# Side-chain requirements of a minibinder against a putative pre-16S rRNA nuclease

A protein surface that mixes hydrophobic side chains, exposed backbone and charged groups poses a problem of balance: a binder must cover the nonpolar parts while compensating the polar ones for the water they lose. The site studied here, on a putative pre-16S rRNA nuclease from Verrucomicrobiota, was such a surface.

Target sequence: MSILSLDYGTKHIGLAISDETLSIAVPLDPLQAEPFGKFIGKLKETIRQFEVSLIIVGLPRNMDGSYGIAAEKVKQFVFKLRQWIQIPMEFQDERLSTKLADRLLTERGCHGKEKKRRIDSCAAAVVLQSYLDGLLLKEKKARSVV

Starting sequence of the 72-residue helical minibinder: QESEEERRRRIDRAIRWAQLVLKQTGGLLSASILRKLLRLFRRLYRQSSDPEQKRKIKEILKEIEKRLAELQ

A model of the two together, with the target as the first chain:
Amino acid sequence: MSILSLDYGTKHIGLAISDETLSIAVPLDPLQAEPFGKFIGKLKETIRQFEVSLIIVGLPRNMDGSYGIAAEKVKQFVFKLRQWIQIPMEFQDERLSTKLADRLLTERGCHGKEKKRRIDSCAAAVVLQSYLDGLLLKEKKARSVV
Amino acid sequence: QESEEERRRRIDRAIRWAQLVLKQTGGLLSASILRKLLRLFRRLYRQSSDPEQKRKIKEILKEIEKRLAELQ
């Protein structure tokens, strides 16, 4: 059972998947956001293939910590998505995940159109890895107390 | 305690997961991610007592090592 993360975009939805030990986040090829029916079909296929038990959706934040128009679009996307997908969905607060994804892709020599296509999934992986690292820290603290 | 059958099923799921991931990423996994996957599947190889699982894990390890070599 794995955790899937989504990075919302108007044209492409970035995807990343965890391993079953919930330790490694890996980017997957992104999905086209439109038409919505095709997107939902492909998303359901991904959920089945990886036996996804939880979906994390990145919720963008302004640099001052506030939520703006981008966050509202994500909330509307998730509201629509919940009508079709029964997997639990949680928001993961994000700042700079796209900026970090951009830097990582540039360091690998990925530029231009290829970078644009993959940046959303790399951002999704950054967000998911942060979530997984947080779970590991909570698990270690629970063991130490016991 | 994990039973032998539970371990076998867990390792089979990990193998299926890796096959799907390696097929779908277009070869753009970072060296950091590839090294994490390498450590994971080396551990699973040691835990497996099934020759067929060991063979599949070995194939996964070879692909990871190949992609790491291509990045260097």
């Amino acid at each position: 059972m794995s955790i899937l993360s989504l990075d919302y975009g108007t044209k492409h939805i970035g995807l990343a998947i965890s391993d079953e030990t919930l330790s490694i986040a890996v980017p997957l090829d992104p999905l086209q956001a439109e038409p919505f029916g095709k997107f939902i079909g492909k998303l359901k296929e991904t959920i089945r293939q990886f036996e996804v038990s939880l979906i994390i959706v990145g919720l963008p934040r302004n640099m001052d910590g506030s939520y703006g128009i981008a966050a509202e679009k994500v909330k509307q996307f998730v509201f629509k998505l919940r009508q079709w997908i029964q997997i639990p969905m949680e928001f993961q607060d994000e700042r700079l995940s796209t900026k970090l994804a951009d830097r990582l892709l540039t360091e690998r020599g990925c530029h231009g159109k290829e970078k644009k296509r993959r940046i959303d999934s790399c951002a999704a992986a950054v967000v998911l890895q942060s979530y997984l690292d947080g779970l590991l820290l909570k698990e270690k603290k629970a063991r130490s107390v016991v | 305690q994990e039973s032998e059958e539970e371990r076998r099923r867990r390792i089979d799921r990990a193998i299926r997961w890796a096959q799907l991931v390696l097929k779908q990423t277009g070869g753009l996994l970072s060296a950091s991610i590839l090294r994490k996957l390498l450590r994971l599947f080396r551990r699973l190889y040691r835990q497996s007592s099934d020759p067929e699982q060991k063979r599949k894990i070995k194939e996964i390890l070879k692909e990871i090592e190949k992609r790491l070599a291509e990045l260097q």

Each design added one substitution to the best design so far. Structures and binding changes alike were computed, not measured, reflecting a prediction model's assessment of each interface.

## Helical positions around the interface

The first design carried R16V in helix 1, where the arginine had only grazed target E51. It ranked level with the starting design and was not carried forward. Valine made no consistent contact with the target, suggesting that the marginal contact had contributed little in this background.

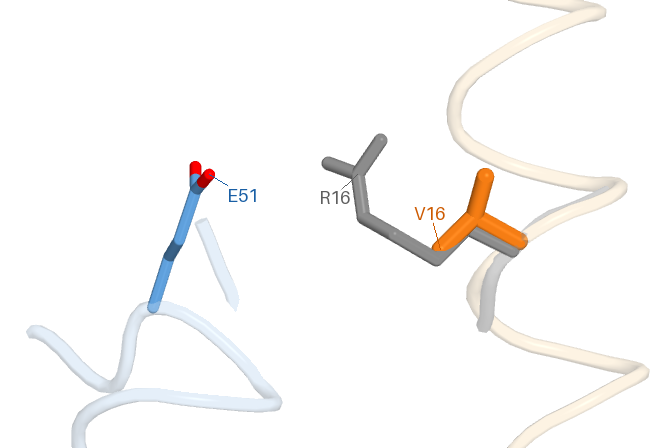
R16V near target E51, with the old side chain in gray, the new one in orange and target residues in blue. These views use one predicted model apiece and draw its polar contacts as dashes; a bond that most other predictions lack is treated as absent in the text.

K66R replaced a helix 3 lysine that had no regular partner on the target. The predicted effect was neutral, and lysine stayed. Arginine found no partner either, as might be expected of an exchange that preserved charge away from the interface.

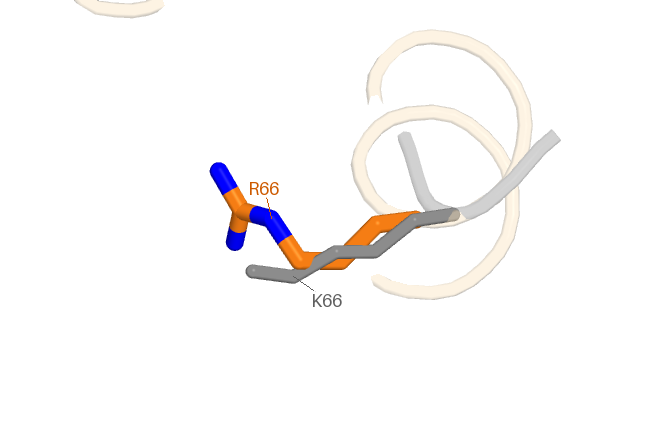
K66R, with no target residue close enough to be drawn.

In helix 2, L40R replaced a leucine that lay against target D19 and I24. The substitution was predicted to be tolerated, but was not adopted. Arginine formed a salt bridge with target D19, while both it and binder L37 lost contact with target I24. The new ion pair may have roughly offset the lost packing.

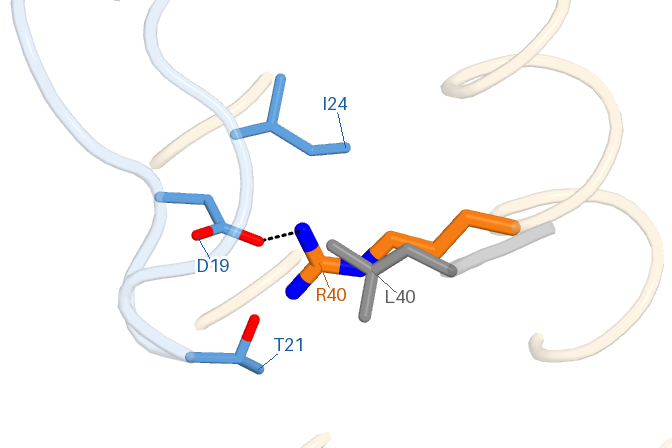
L40R with target D19, T21 and I24.

## The end of helix 1

Q24Y altered a glutamine that hydrogen-bonded to target Q49. This design underperformed the starting sequence in silico. Tyrosine kept a hydrogen bond to target Q49, rested against that residue and gained a backbone-to-backbone hydrogen bond with target D29, so the contacts alone did not explain the decline.

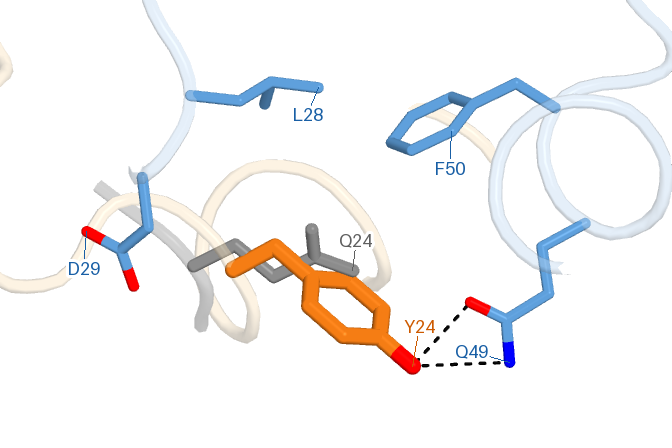
Q24Y with target L28, D29, Q49 and F50.

Q24R replaced the same glutamine, whose partner had been target Q49. The modelled interaction became stronger, making this the best design so far. Arginine hydrogen-bonded to both target T46 and Q49, lay against T46, and made the backbone bond with target D29. Since tyrosine had also made that backbone bond, the gain more plausibly came from a long side chain whose guanidinium group could engage both residues of the target helix.

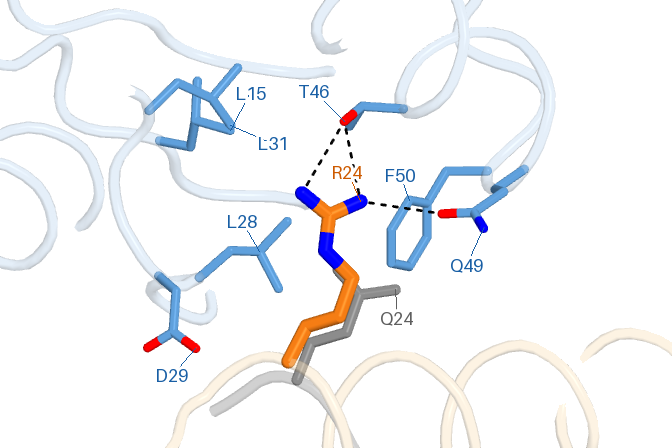
Q24R with target residues including D29, T46, Q49 and F50.

R24K then exchanged this arginine, with its links to target D29, T46 and Q49, for another cation. The design ranked worse. Lysine kept the bonds to target D29 and Q49 and leaned on target F50, but no longer engaged T46; the backbone of binder G27 also lost a hydrogen bond to target R108. Positive charge alone thus seemed insufficient, perhaps because an amine cannot span acceptors as a broad guanidinium group can.

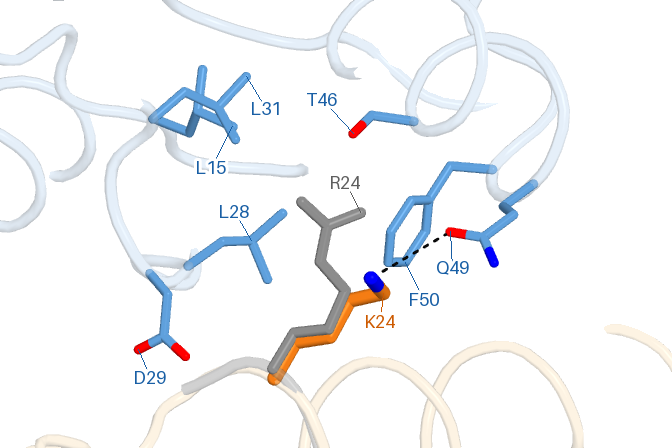
R24K with target residues including D29, T46, Q49 and F50.

R24T put a short, β-branched residue in place of the arginine spanning target T46 and Q49. The predicted effect was strongly negative, and arginine was retained. Threonine only brushed target L28 and D29, although binder T25 gained contact with target L28. The size of the decline probably reflected the loss of all this position's hydrogen bonds to the target, including the one to Q49 that glutamine, tyrosine and lysine had made.

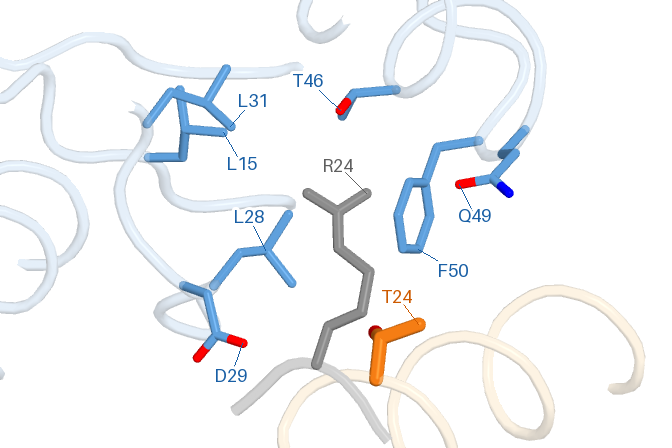
R24T with target residues including L28, D29, T46 and Q49.

## The nonpolar face over target V26 and F50

L20Y changed a helix 1 leucine that rested on target Q49 and F50. Relative to the Q24R design, the modelled interaction weakened, so leucine was kept. Tyrosine touched the same residues, leaving no clear explanation in the contacts, though its larger, flatter side chain may have fitted less well.

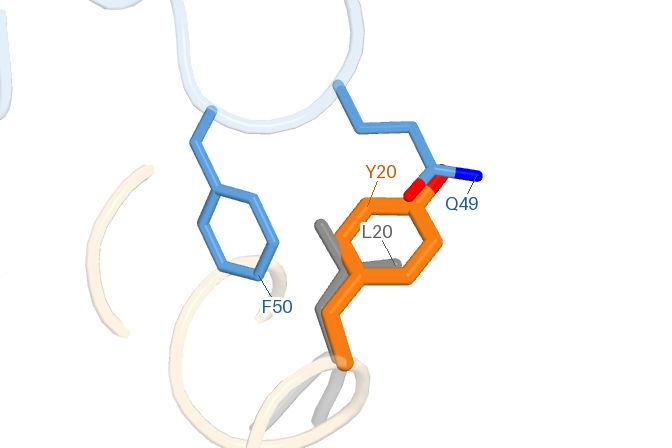
L20Y with target Q49 and F50.

I33L altered a helix 2 isoleucine that made only glancing contact with target I24 through P27. The ranking was essentially unchanged, and isoleucine stayed. Leucine settled against target V26, but binder L37 and L40 lost contact with target I24, so one hydrophobic contact may simply have been traded for others.

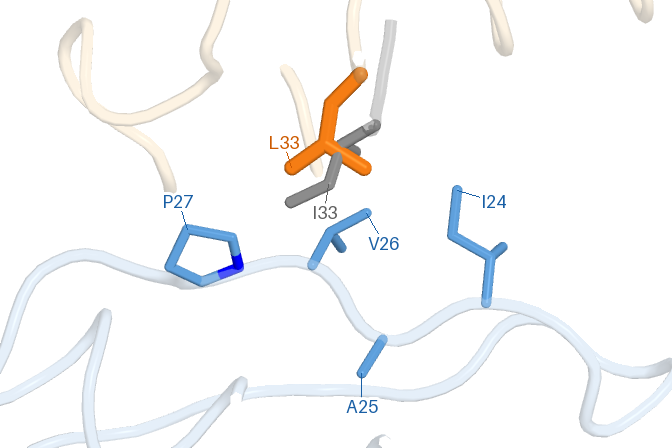
I33L with target I24, A25, V26 and P27.

V21W enlarged a helix 1 valine seated against target V26 and F50. It was predicted to be damaging and was discarded. Tryptophan still touched target V26 and hydrogen-bonded to the backbone of target P27, but lost F50. The backbone of binder G26 gained a bond to target D29, whereas binder G27 lost its bond to target R108 and binder L40 its contact with target I24. These scattered changes suggested that the bulky indole had shifted the binder's seating.

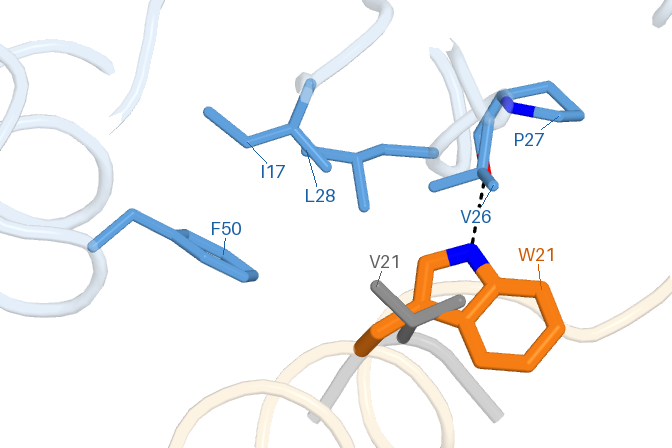
V21W with target I17, V26, P27, L28 and F50.

## The interhelical loop and its flanks

T25S removed a methyl group from the last residue of helix 1, a threonine only loosely in touch with target V26 through D29. This design outperformed its parent in silico and became the best design so far, carrying both Q24R and T25S. Serine hydrogen-bonded to the backbone of target P27, and the backbone of binder G27 gained a bond to target R118, although binder L37 and L40 lost contact with target I24. The smaller side chain probably let the hydroxyl and the adjoining loop approach the target more closely.

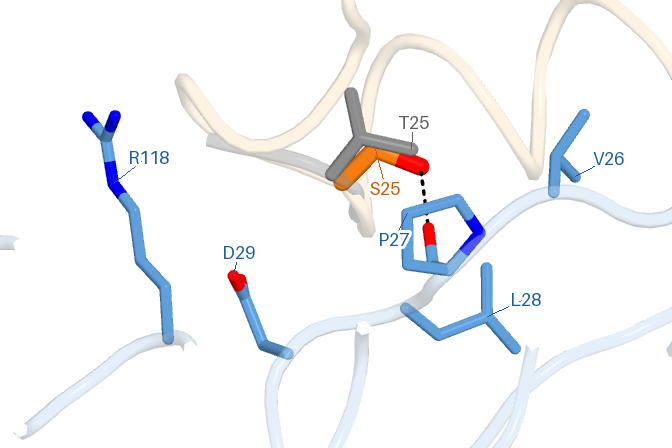
T25S with target V26, P27, L28, D29 and R118.

G27Q added a side chain to the loop glycine whose backbone now bonded to target R108 and R118. The predicted effect was negligible, and glycine remained. Glutamine made only slight contact with target R118, and binder R24 lost a contact with target F50 that was present in the parent. The glycine's hydrogen bonds therefore appeared dispensable.

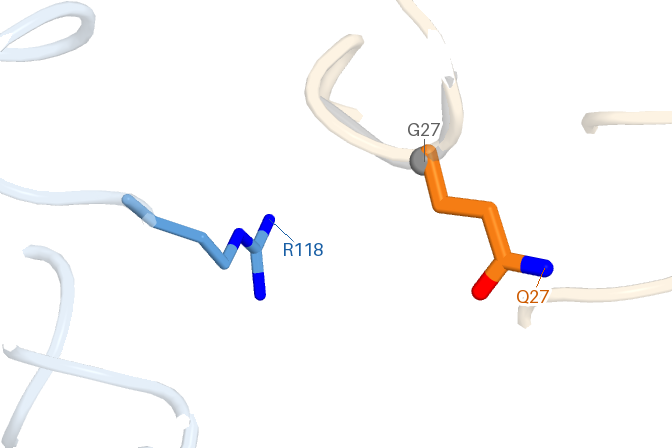
G27Q with target R118.

L28N put a polar residue in place of the binder's loop leucine, which lay against target P27, L28 and R118. The design ranked about the same and was not adopted. Asparagine stayed against target P27 and R118 and hydrogen-bonded to R118 and the backbone of target L28, while binder R24 again lost target F50. Polar contacts may have compensated for the reduced hydrophobic surface.

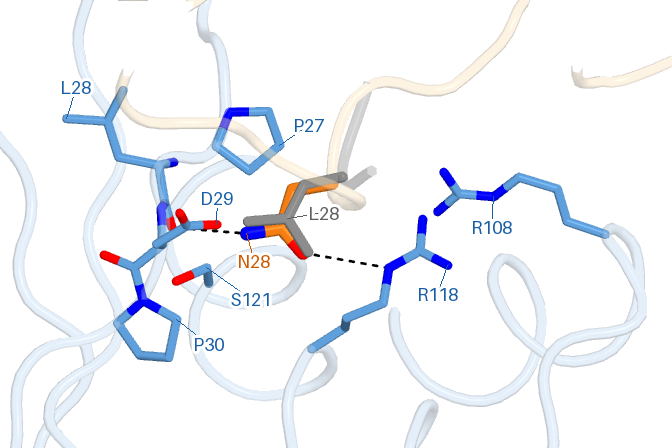
Binder L28N with target residues including P27, L28 and R118.

R24Y revisited the end of helix 1 with binder S25 in place, replacing an arginine that bonded to target D29, T46 and Q49 and lay against T46 and F50. The predicted effect was negative. As before, tyrosine made the backbone bond with target D29 and both bonded to and rested on target Q49. It lacked the T46 and F50 contacts, supporting the inference that reaching T46 distinguished arginine from every alternative tried.

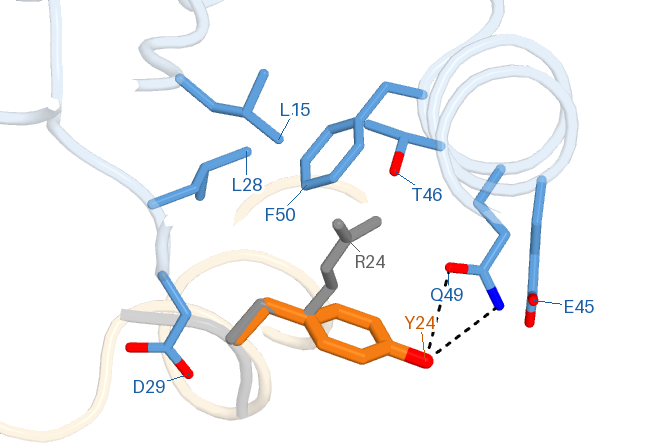
R24Y with target residues including D29, T46, Q49 and F50.

I33W introduced an indole in helix 2, where isoleucine now sat against target V26. The design ranked worse than the best design so far. Tryptophan hydrogen-bonded to the backbone of target A25 and touched target V26, P27, L104, C122 and A125, while binder R24 lost target F50. That loss had also occurred in neutral designs, so the contacts did not readily explain the result. As leucine had been tolerated earlier, excess bulk was one possible cause.

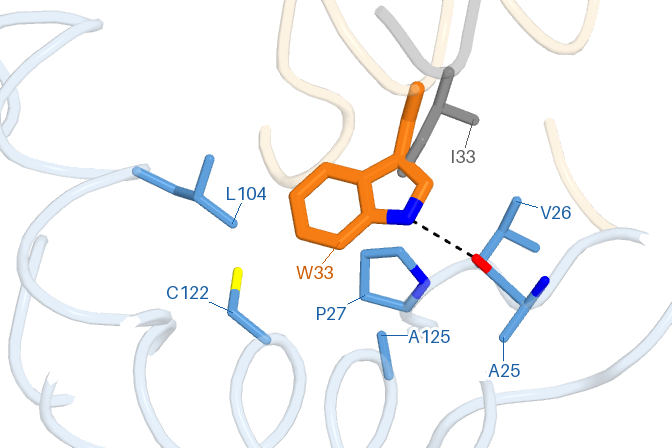
I33W with target A25, V26, P27, L104, C122 and A125.

G27R placed a cation at the glycine whose backbone bonded to target R108 and R118. It was predicted to be tolerated without benefit, and glycine was kept. Arginine lost those bonds and merely skimmed target E114, suggesting, as glutamine had, that little depended on this position's contacts.

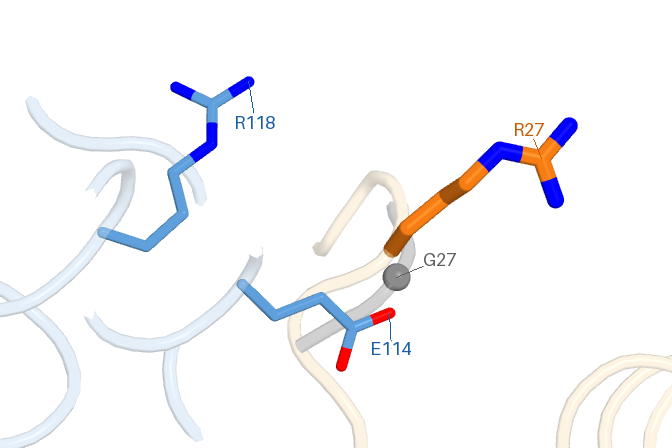
G27R with target E114 and R118.

## The interface as a whole

The best design overall combined Q24R and T25S. It ranked far better than the starting design, and its interface was predicted with confidence.

Its sequence was: QESEEERRRRIDRAIRWAQLVLKRSGGLLSASILRKLLRLFRRLYRQSSDPEQKRKIKEILKEIEKRLAELQ

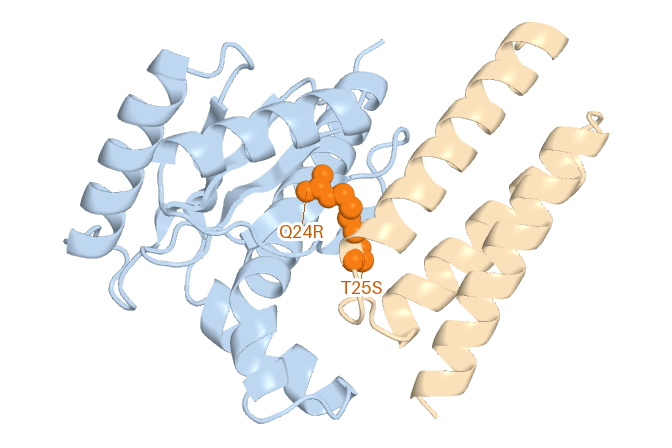
The whole final complex, with the target in pale blue, the binder in pale orange and the substituted side chains R24 and S25 as orange spheres.

Helix 1 carried most of the modelled interface. Binder W17, L20 and V21 together covered target V26 and F50, with W17 also bonding to the backbone of target S18. Binder R13 and R16 formed salt bridges with target E20 and E51, respectively, although R16 also lay near the like charge of target R48. Beyond this helix, binder L28 and L29 met target P27, binder I33 met target V26, and binder K36 met target I24. Binder R13, W17, L29 and K36 were never varied, so their importance was inferred from structure alone.

The predictions favored a binder with arginine at position 24, able to reach both target T46 and Q49, and a small hydroxyl side chain, serine, at position 25 beside the backbone of target P27. They also favored modestly sized aliphatic residues at binder positions 20, 21 and 33, while positions 16, 27, 28, 40 and 66 tolerated the substitutions tried. They disfavored lysine, tyrosine and especially threonine at position 24, and the large aromatic residues tried at positions 20, 21 and 33, even where a ring added contacts with the target.